Editing an Antibody Fv Against a Faecalibacillus DUF1284 Protein

The starting design is an antibody Fv that sits across a loop and a neighboring helix of a DUF1284 domain-containing protein from Faecalibacillus. All structures and binding effects described here are inferred by computation, not observed in experiments.

Target sequence: MNIKITPYHLFCIIKKYGENIELFHPDLKKQNDYYFVANSIIYRDIKFIAFTISEDDICKPCVYNEDNLCKVRDESYKNINKIIFDKLELVENNFYDFNYIIQLLQRKINFKMINECYYSCSINEKRKILRNMENGLNKLMNKQ

Starting design: VH: EVQLVESGGGLVQPGGSLRLSCAASGFTFDYVYDVWVRQAPGKGLEWVAFIDIDNGDTYYADTMKGRFTISRDNSKNTLYLQMNSLRAEDTAVYYCTRYSKDTGIFDVWGQGTLVTVSS VL: DIQMTQSPSSLSASVGDRVTITCSASSSVLFVYWYQQKPGKSPKPWIYRTSNLESGVPSRFSGSGSGTDFTLTISSLQPEDFATYYCQHERRFPWTFGQGTKVEIK

The two are predicted to dock like this:
Amino acid sequence: MNIKITPYHLFCIIKKYGENIELFHPDLKKQNDYYFVANSIIYRDIKFIAFTISEDDICKPCVYNEDNLCKVRDESYKNINKIIFDKLELVENNFYDFNYIIQLLQRKINFKMINECYYSCSINEKRKILRNMENGLNKLMNKQ
Amino acid sequence: EVQLVESGGGLVQPGGSLRLSCAASGFTFDYVYDVWVRQAPGKGLEWVAFIDIDNGDTYYADTMKGRFTISRDNSKNTLYLQMNSLRAEDTAVYYCTRYSKDTGIFDVWGQGTLVTVSS
Amino acid sequence: DIQMTQSPSSLSASVGDRVTITCSASSSVLFVYWYQQKPGKSPKPWIYRTSNLESGVPSRFSGSGSGTDFTLTISSLQPEDFATYYCQHERRFPWTFGQGTKVEIK
Repeated sequence: MNIKITPYHLFCIIKKYGENIELFHPDLKKQNDYYFVANSIIYRDIKFIAFTISEDDICKPCVYNEDNLCKVRDESYKNINKIIFDKLELVENNFYDFNYIIQLLQRKINFKMINECYYSCSINEKRKILRNMENGLNKLMNKQ
Repeated sequence: EVQLVESGGGLVQPGGSLRLSCAASGFTFDYVYDVWVRQAPGKGLEWVAFIDIDNGDTYYADTMKGRFTISRDNSKNTLYLQMNSLRAEDTAVYYCTRYSKDTGIFDVWGQGTLVTVSS
Repeated sequence: DIQMTQSPSSLSASVGDRVTITCSASSSVLFVYWYQQKPGKSPKPWIYRTSNLESGVPSRFSGSGSGTDFTLTISSLQPEDFATYYCQHERRFPWTFGQGTKVEIK
């Protein structure tokens, strides 16, 4: 199975998986594919992943998606996407080996990166985000 | 041991209204939605409406939108289905059930209450 | 909408037979859920997330499949297995049930 995702959404999924959320549920209001993509990452063998800064597989069916624009999304996700694209040297819409990306993130993730991505969060929130990201990445590596 | 008991079914004329209740006994926090599912005589299962137990968001099957309203009274631990503008095709056994947080299955079902829409 | 098509719609089999019920989705789904329903009774949860048996379900039952094609198998049919079995997906709203497979014991 292949997925196309924003780096922001991948980080959200990894973080929540690191918080021990292991089954994701539908959003009755938005009707996006967040739960399907997240559960697919956890329960299926994902081979390839592509990255975008615009409409991804999660947002495509969302009722708030209007011409590839999310009507309810806070603008901070755009900053996170740009930082992650730059740090990981990603090319938009290129397919990467999924395990390679998880290993790359495991090597690259640190407090400096979290501080830049989540600059408006408190230091305690940033530390919690880092721990959850590290735990989520370790769990994904162990499922291979 | 959660038990769900539906009530309020009966015979009603086309265009009429009926309110179903689902009383819950036993205690659990391991579910996400209260759900109504119906089954027409000799037919399969059809979901009707969902309500999120935390934030109250609702979702309806297209054929029920505008006619049916799902609601919940937390103080009575009771789920409701208000049915308006009833049609013969709404004749069914109505079940209340719960969407399990851990498994994703509808894991607890009531016994059902029969609604018959006939002149 | 994703359609769930069960096959066969009904079957008759002898006690001890191996019975296989199939459930085909019109597009790829992640999990399938199975329910058992006896005449005049409410559905019972039976198999969750494709292959996991609910508590109290006999080990002669199994579930498998991926993508669009899923199965429920009874390795040695027993008299108490006389029921209708429904599959269901949760890929995207509307969540749909299959039309059911009625199992009759000869």

Binder residues are marked HC (heavy chain) or LC (light chain) and numbered sequentially along each chain. Unmarked residues belong to the target.

On the target's loop, HC Val32, HC Tyr99 and HC Lys101 meet His25, while aromatic side chains from both chains gather around Pro26 and Leu28. LC Leu30 and LC Phe31 lie against the helix, and LC Arg91 and LC Arg92 form salt bridges with Asp33. Each trial starts from the best design so far, and its edits are carried forward only if they bring a predicted gain.

What happens with HC K101G and LC L30I? The pair is predicted to impair binding. The backbone hydrogen bond from HC Lys101 to His25 disappears with glycine, perhaps because the loop becomes more flexible. The isoleucine keeps leucine's contacts along the helix and adds Tyr35, although LC Arg91 loses its backbone hydrogen bond to that residue.

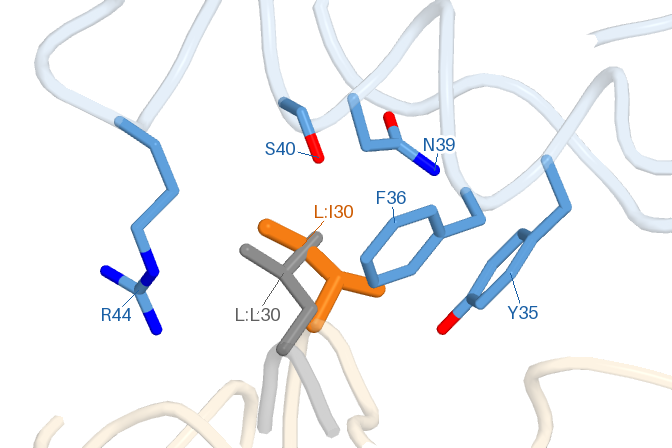
LC L30I beside Tyr35, Phe36 and Asn39, with the old side chain gray, the new one orange and target residues blue. These views use one predicted model apiece and draw its polar contacts as dashes; the discussion ignores those that don't recur across predictions.

How does the design fare with HC V32N and LC F93L? It is expected to be a much weaker binder. The polar asparagine gives up valine's contact with His25, and leucine reaches Leu28 but not Pro26, which the phenylalanine ring also covered. HC Tyr33 loses its hydrogen bond to the Pro26 backbone too, suggesting a looser hold on the whole loop.

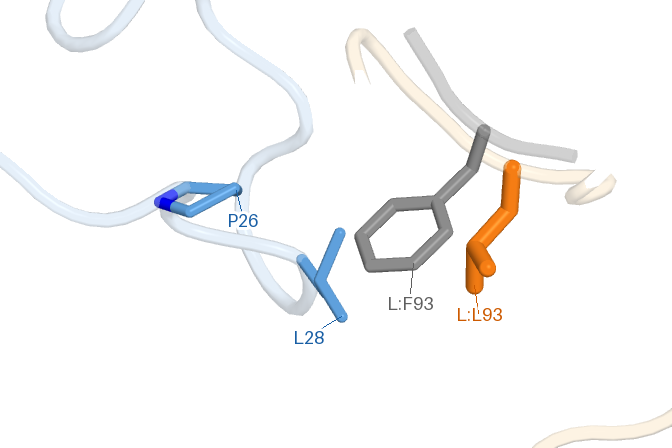
LC F93L with the target's Pro26 and Leu28.

What do HC Y33W and LC F31W do? They bring a predicted gain and become part of the best design so far. HC Trp33 trades tyrosine's hydrogen bond for nonpolar contact with Pro26 and stays against Leu28. Where LC Phe31 met only Tyr43, LC Trp31 also reaches Leu23, Tyr35 and Asn39, and nearby LC Tyr33 gains a hydrogen bond to Tyr35. The larger rings plausibly bury more surface, though neither can be credited alone.

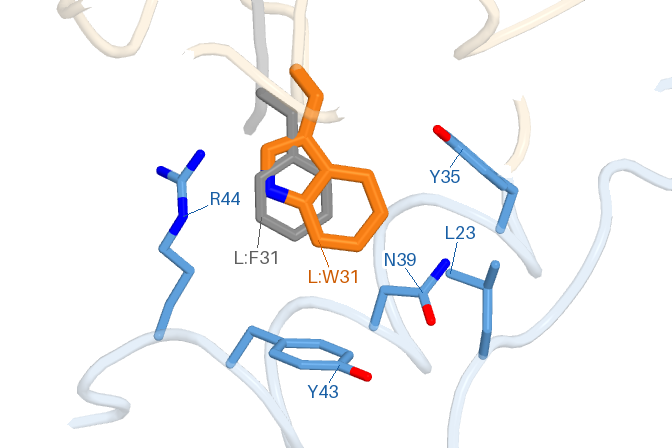
LC F31W among the target's Leu23, Tyr35, Asn39 and Tyr43.

What follows from LC Y33R and LC R91I? The result is a large predicted loss. The new arginine finds no lasting partner where LC Tyr33 bonded to Tyr35. Isoleucine preserves the contact with Phe36 and makes a backbone hydrogen bond to Tyr35, but it has no charge to continue the salt bridge from LC Arg91 to Asp33.

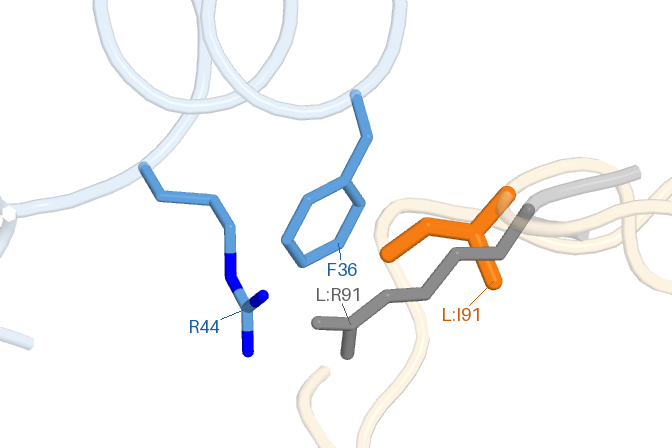
LC R91I near the target's Phe36 and Arg44, with the old binder laid onto the new pose.

How do HC Y59R and LC L30Y compare? Predicted binding is about the same, so neither is kept. HC Arg59 stays against Leu28 and hydrogen bonds to its backbone, but drops tyrosine's contact with Lys29. LC Tyr30 exchanges leucine's contacts with Tyr35 and Arg44 for Ser40 and a hydrogen bond to Asp45. These trades may simply cancel.

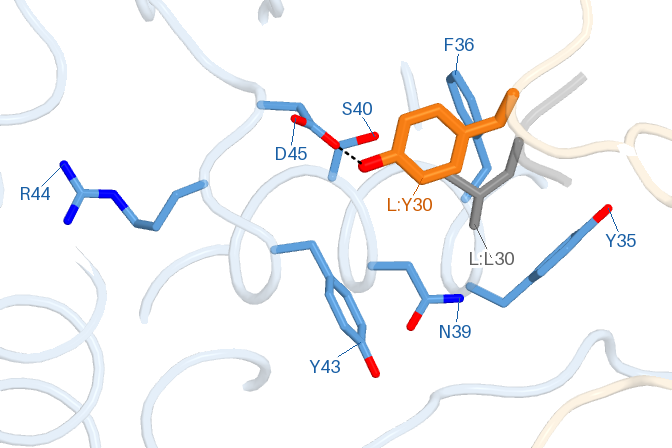
LC L30Y alongside the target's Phe36, Asn39, Ser40 and Asp45.

What is the effect of HC Y99N with HC G104A? They are predicted to impair binding severely. HC Tyr99 rested against His25, which the shorter asparagine no longer holds. Alanine makes no stable contact where glycine grazed Leu23. LC Trp31 and LC Tyr33 also let go of Tyr35, so the disturbance appears to extend across both chains.

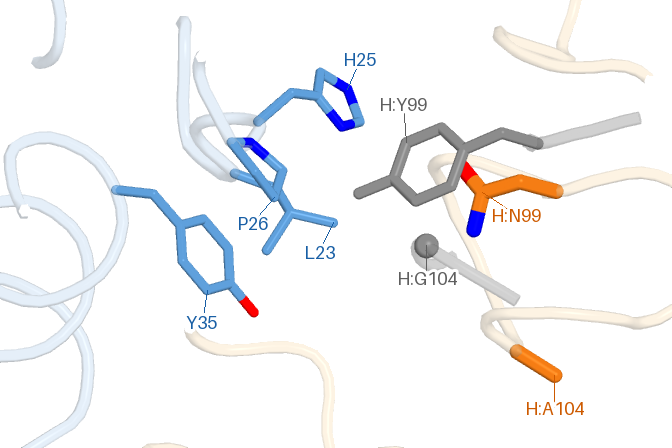
HC Y99N and HC G104A with the target's Leu23, His25, Pro26 and Tyr35.

What if HC K101M accompanies LC L30Y? This design is expected to be a far weaker binder. Methionine still touches His25 but lacks the backbone hydrogen bond that HC Lys101 made. LC Tyr30 again leaves Arg44 and bonds to Asp45. Since that tyrosine was tolerated alongside HC Y59R, suspicion falls on the methionine, although no trial isolates it.

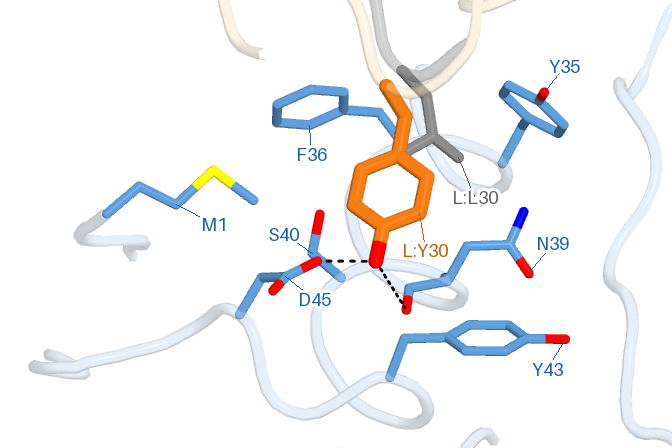
LC L30Y with the target's Met1, Phe36, Asn39, Ser40 and Asp45.

Where do HC D57N and LC R91H lead? They lead to a predicted loss. HC Asp57 only brushed Lys29, and asparagine makes no persistent contact. Histidine maintains the contact of LC Arg91 with Phe36 but, being shorter and mostly uncharged, forms no salt bridge with Asp33. That missing charge pair seems the likelier cause.

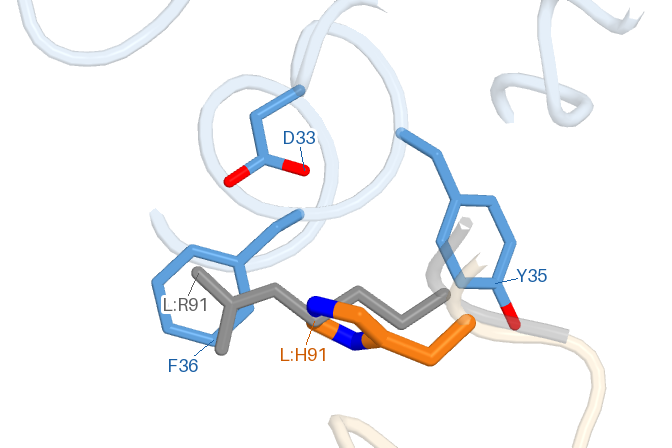
LC R91H beside the target's Asp33, Tyr35 and Phe36.

What comes of HC Y59G together with LC L30Y? The combination is predicted to impair binding. Glycine removes the ring that lay against Leu28 and Lys29, and LC Trp95 slips off Pro26. LC Tyr30 gives up Tyr35 and Arg44 while hydrogen bonding to Asp45 and the Asn39 backbone, which apparently cannot make up for the thinner cover on the loop.

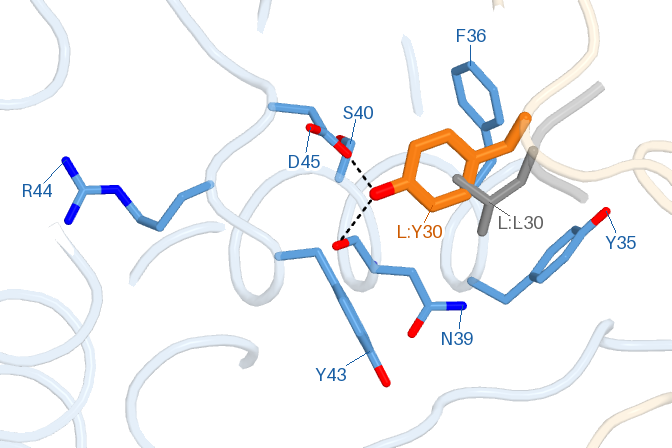
LC L30Y near the target's Phe36, Asn39, Arg44 and Asp45.

How does the design respond to HC Y99R and LC W95F? It is expected to be a stronger binder, and both edits join the best design so far. HC Arg99 hydrogen bonds to His25, where tyrosine had only been resting against it. LC Phe95 retains tryptophan's contact with Pro26 while releasing Leu28. A long, flexible hydrogen bond donor may suit the histidine, but the contributions of the two edits cannot be separated.

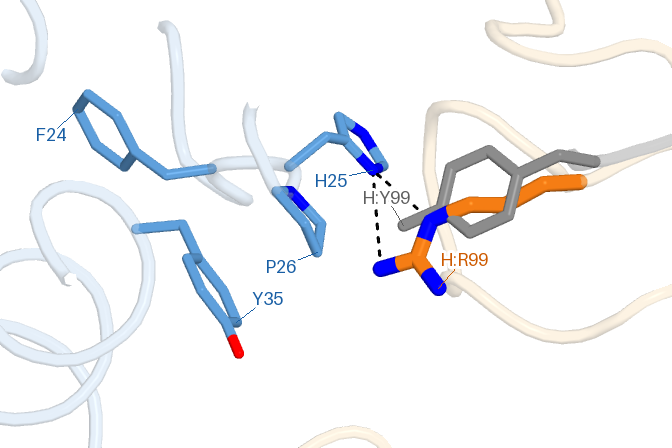
HC Y99R with the target's Phe24, His25, Pro26 and Tyr35.

What about HC K101R and LC R91T? They bring a predicted loss. HC Arg101 preserves lysine's backbone hydrogen bond to His25. Threonine keeps the links that LC Arg91 had to Tyr35 and Phe36 but not its salt bridge with Asp33, again pointing to the value of a positive charge there.

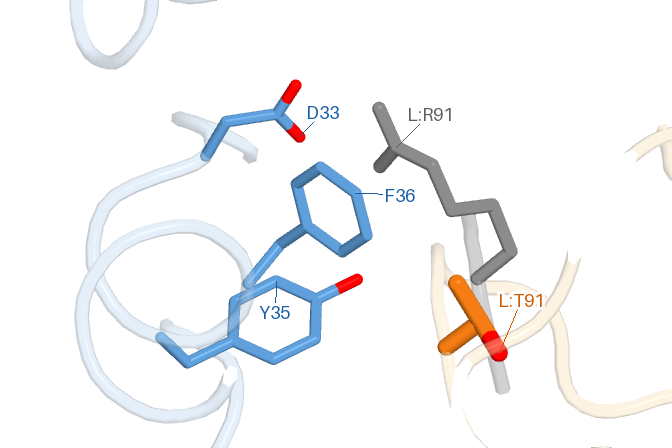
LC R91T next to the target's Asp33, Tyr35 and Phe36.

What changes with HC G104F and LC L30D? They are predicted to impair binding greatly. Phenylalanine presses against Leu23 and His25 where glycine hardly reached the target, yet HC Trp33 loses Pro26, possibly through crowding. Aspartate stays by Phe36 and makes a backbone hydrogen bond to Arg44, but lacks leucine's close fit against Asn39 and Arg44. Burying a charge beside the Phe36 ring may also be costly.

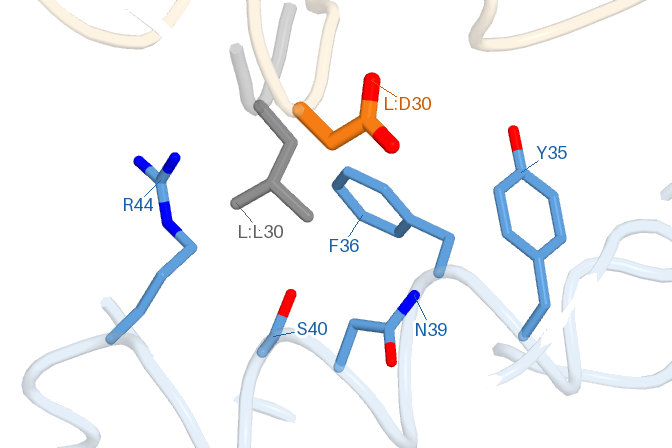
LC L30D among the target's Phe36, Asn39, Ser40 and Arg44.

How do HC Y59S and HC R99I turn out? The design is expected to be a weaker binder. Serine scarcely reaches Leu28, whereas tyrosine lay against both Leu28 and Gln31. Isoleucine only skims His25, and its side chain cannot replace arginine's hydrogen bond. Both are probably too short for this part of the loop.

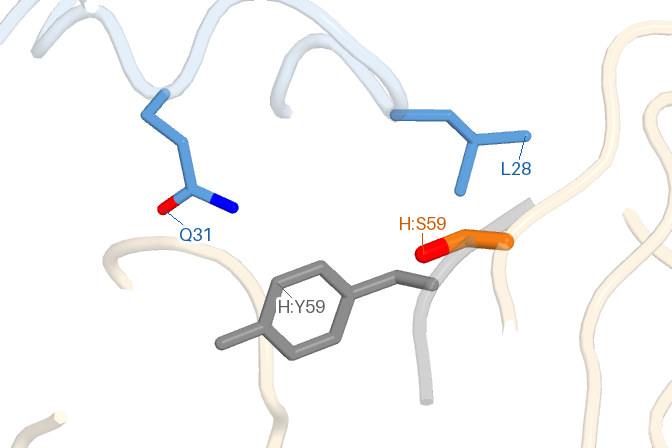
HC Y59S with the target's Leu28 and Gln31.

What results from HC R99V and LC R92Y? The predicted loss is large. Valine forfeits the hydrogen bond to His25 and makes no regular contact in its place. LC Arg92 paired with Asp33 and leaned on Pro61, while the neutral tyrosine merely grazes Asn32 and Asp33. Losing polar anchors on both chains likely explains the size of the drop.

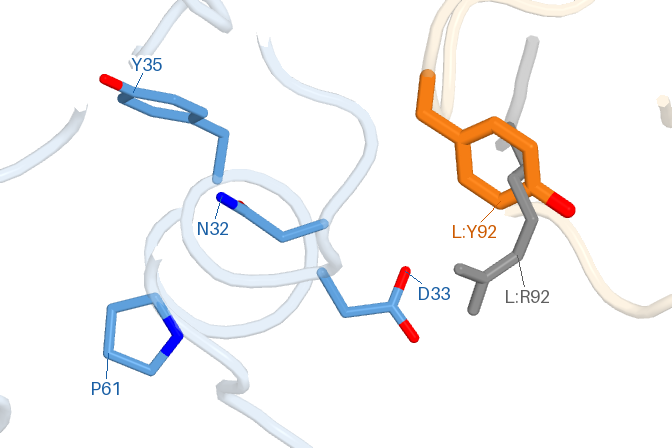
LC R92Y near the target's Asn32, Asp33, Tyr35 and Pro61.

What if HC W33Y and LC W31F restore the starting residues? Predicted binding is essentially unchanged, so the tryptophans stay. HC Tyr33 recovers its hydrogen bond to the Pro26 backbone while still touching Pro26 and Leu28. LC Phe31 keeps Tyr43 but loses Leu23 and Asn39. The contacts do not clearly explain why the tryptophan pair mattered earlier and makes little difference now.

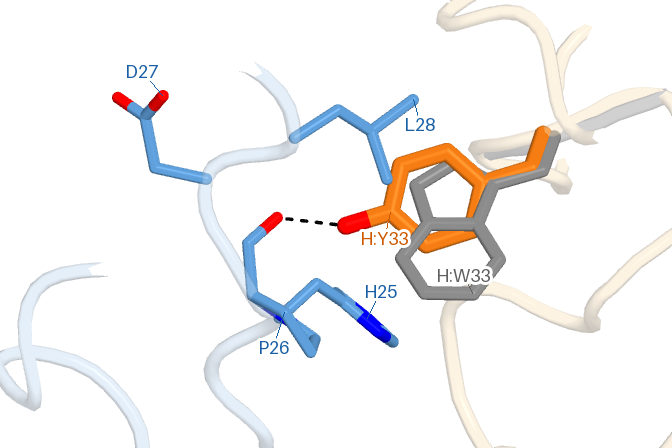
HC W33Y beside the target's His25, Pro26, Asp27 and Leu28.

What do LC R49L and LC F93L bring? They are predicted to impair binding. Arginine and leucine alike make only glancing contact from LC position 49. LC Leu93 holds Leu28 and Gln31 but loses phenylalanine's reach to Pro26 and Asp27, and HC Lys101 loses its backbone hydrogen bond to His25. Renewed LC contacts with Tyr35 do not appear to compensate.

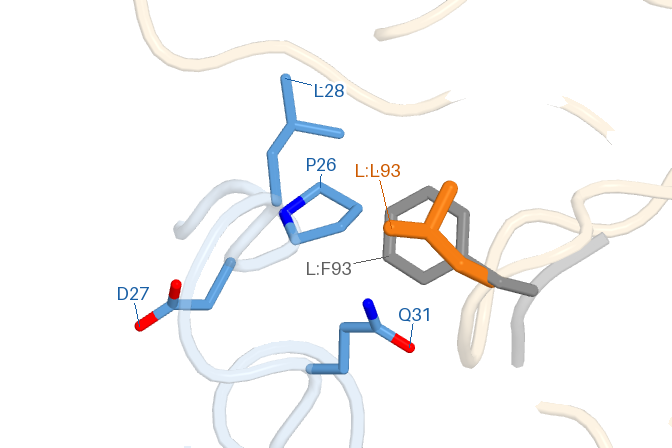
LC F93L with the target's Pro26, Asp27, Leu28 and Gln31.

The best design overall carries HC Y33W, HC Y99R, LC F31W and LC W95F. It is expected to be a much stronger binder than the starting design, and its interface is modelled with confidence.

Final design: VH: EVQLVESGGGLVQPGGSLRLSCAASGFTFDYVWDVWVRQAPGKGLEWVAFIDIDNGDTYYADTMKGRFTISRDNSKNTLYLQMNSLRAEDTAVYYCTRRSKDTGIFDVWGQGTLVTVSS VL: DIQMTQSPSSLSASVGDRVTITCSASSSVLWVYWYQQKPGKSPKPWIYRTSNLESGVPSRFSGSGSGTDFTLTISSLQPEDFATYYCQHERRFPFTFGQGTKVEIK

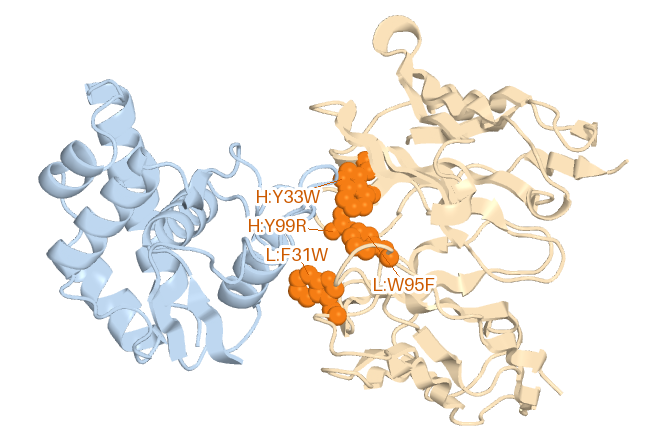
The final complex, with the target pale blue, the binder pale orange and side chains that differ from the start as orange spheres.

On the target's loop, the predictions favor aromatic cover for Pro26 and Leu28, supplied by HC Trp33, HC Phe50, HC Tyr59, LC Phe93 and LC Phe95. At His25 they favor hydrogen bonds from HC Arg99 and the backbone of HC Lys101, with HC Val32 alongside. Asp33 is best met by positive charge from LC Arg91 and LC Arg92, and the helix by nonpolar LC Leu30 and an aromatic ring at LC position 31. In the final setting, HC Tyr33 with LC Phe31 serves about as well as the tryptophans.

Because the edits came in pairs, advice on any single position is an inference. The predictions argue against removing either LC arginine facing Asp33, shortening the side chains at HC positions 59 or 99, replacing HC Lys101, enlarging HC Gly104, trading LC Phe93 for leucine, or putting aspartate at LC position 30.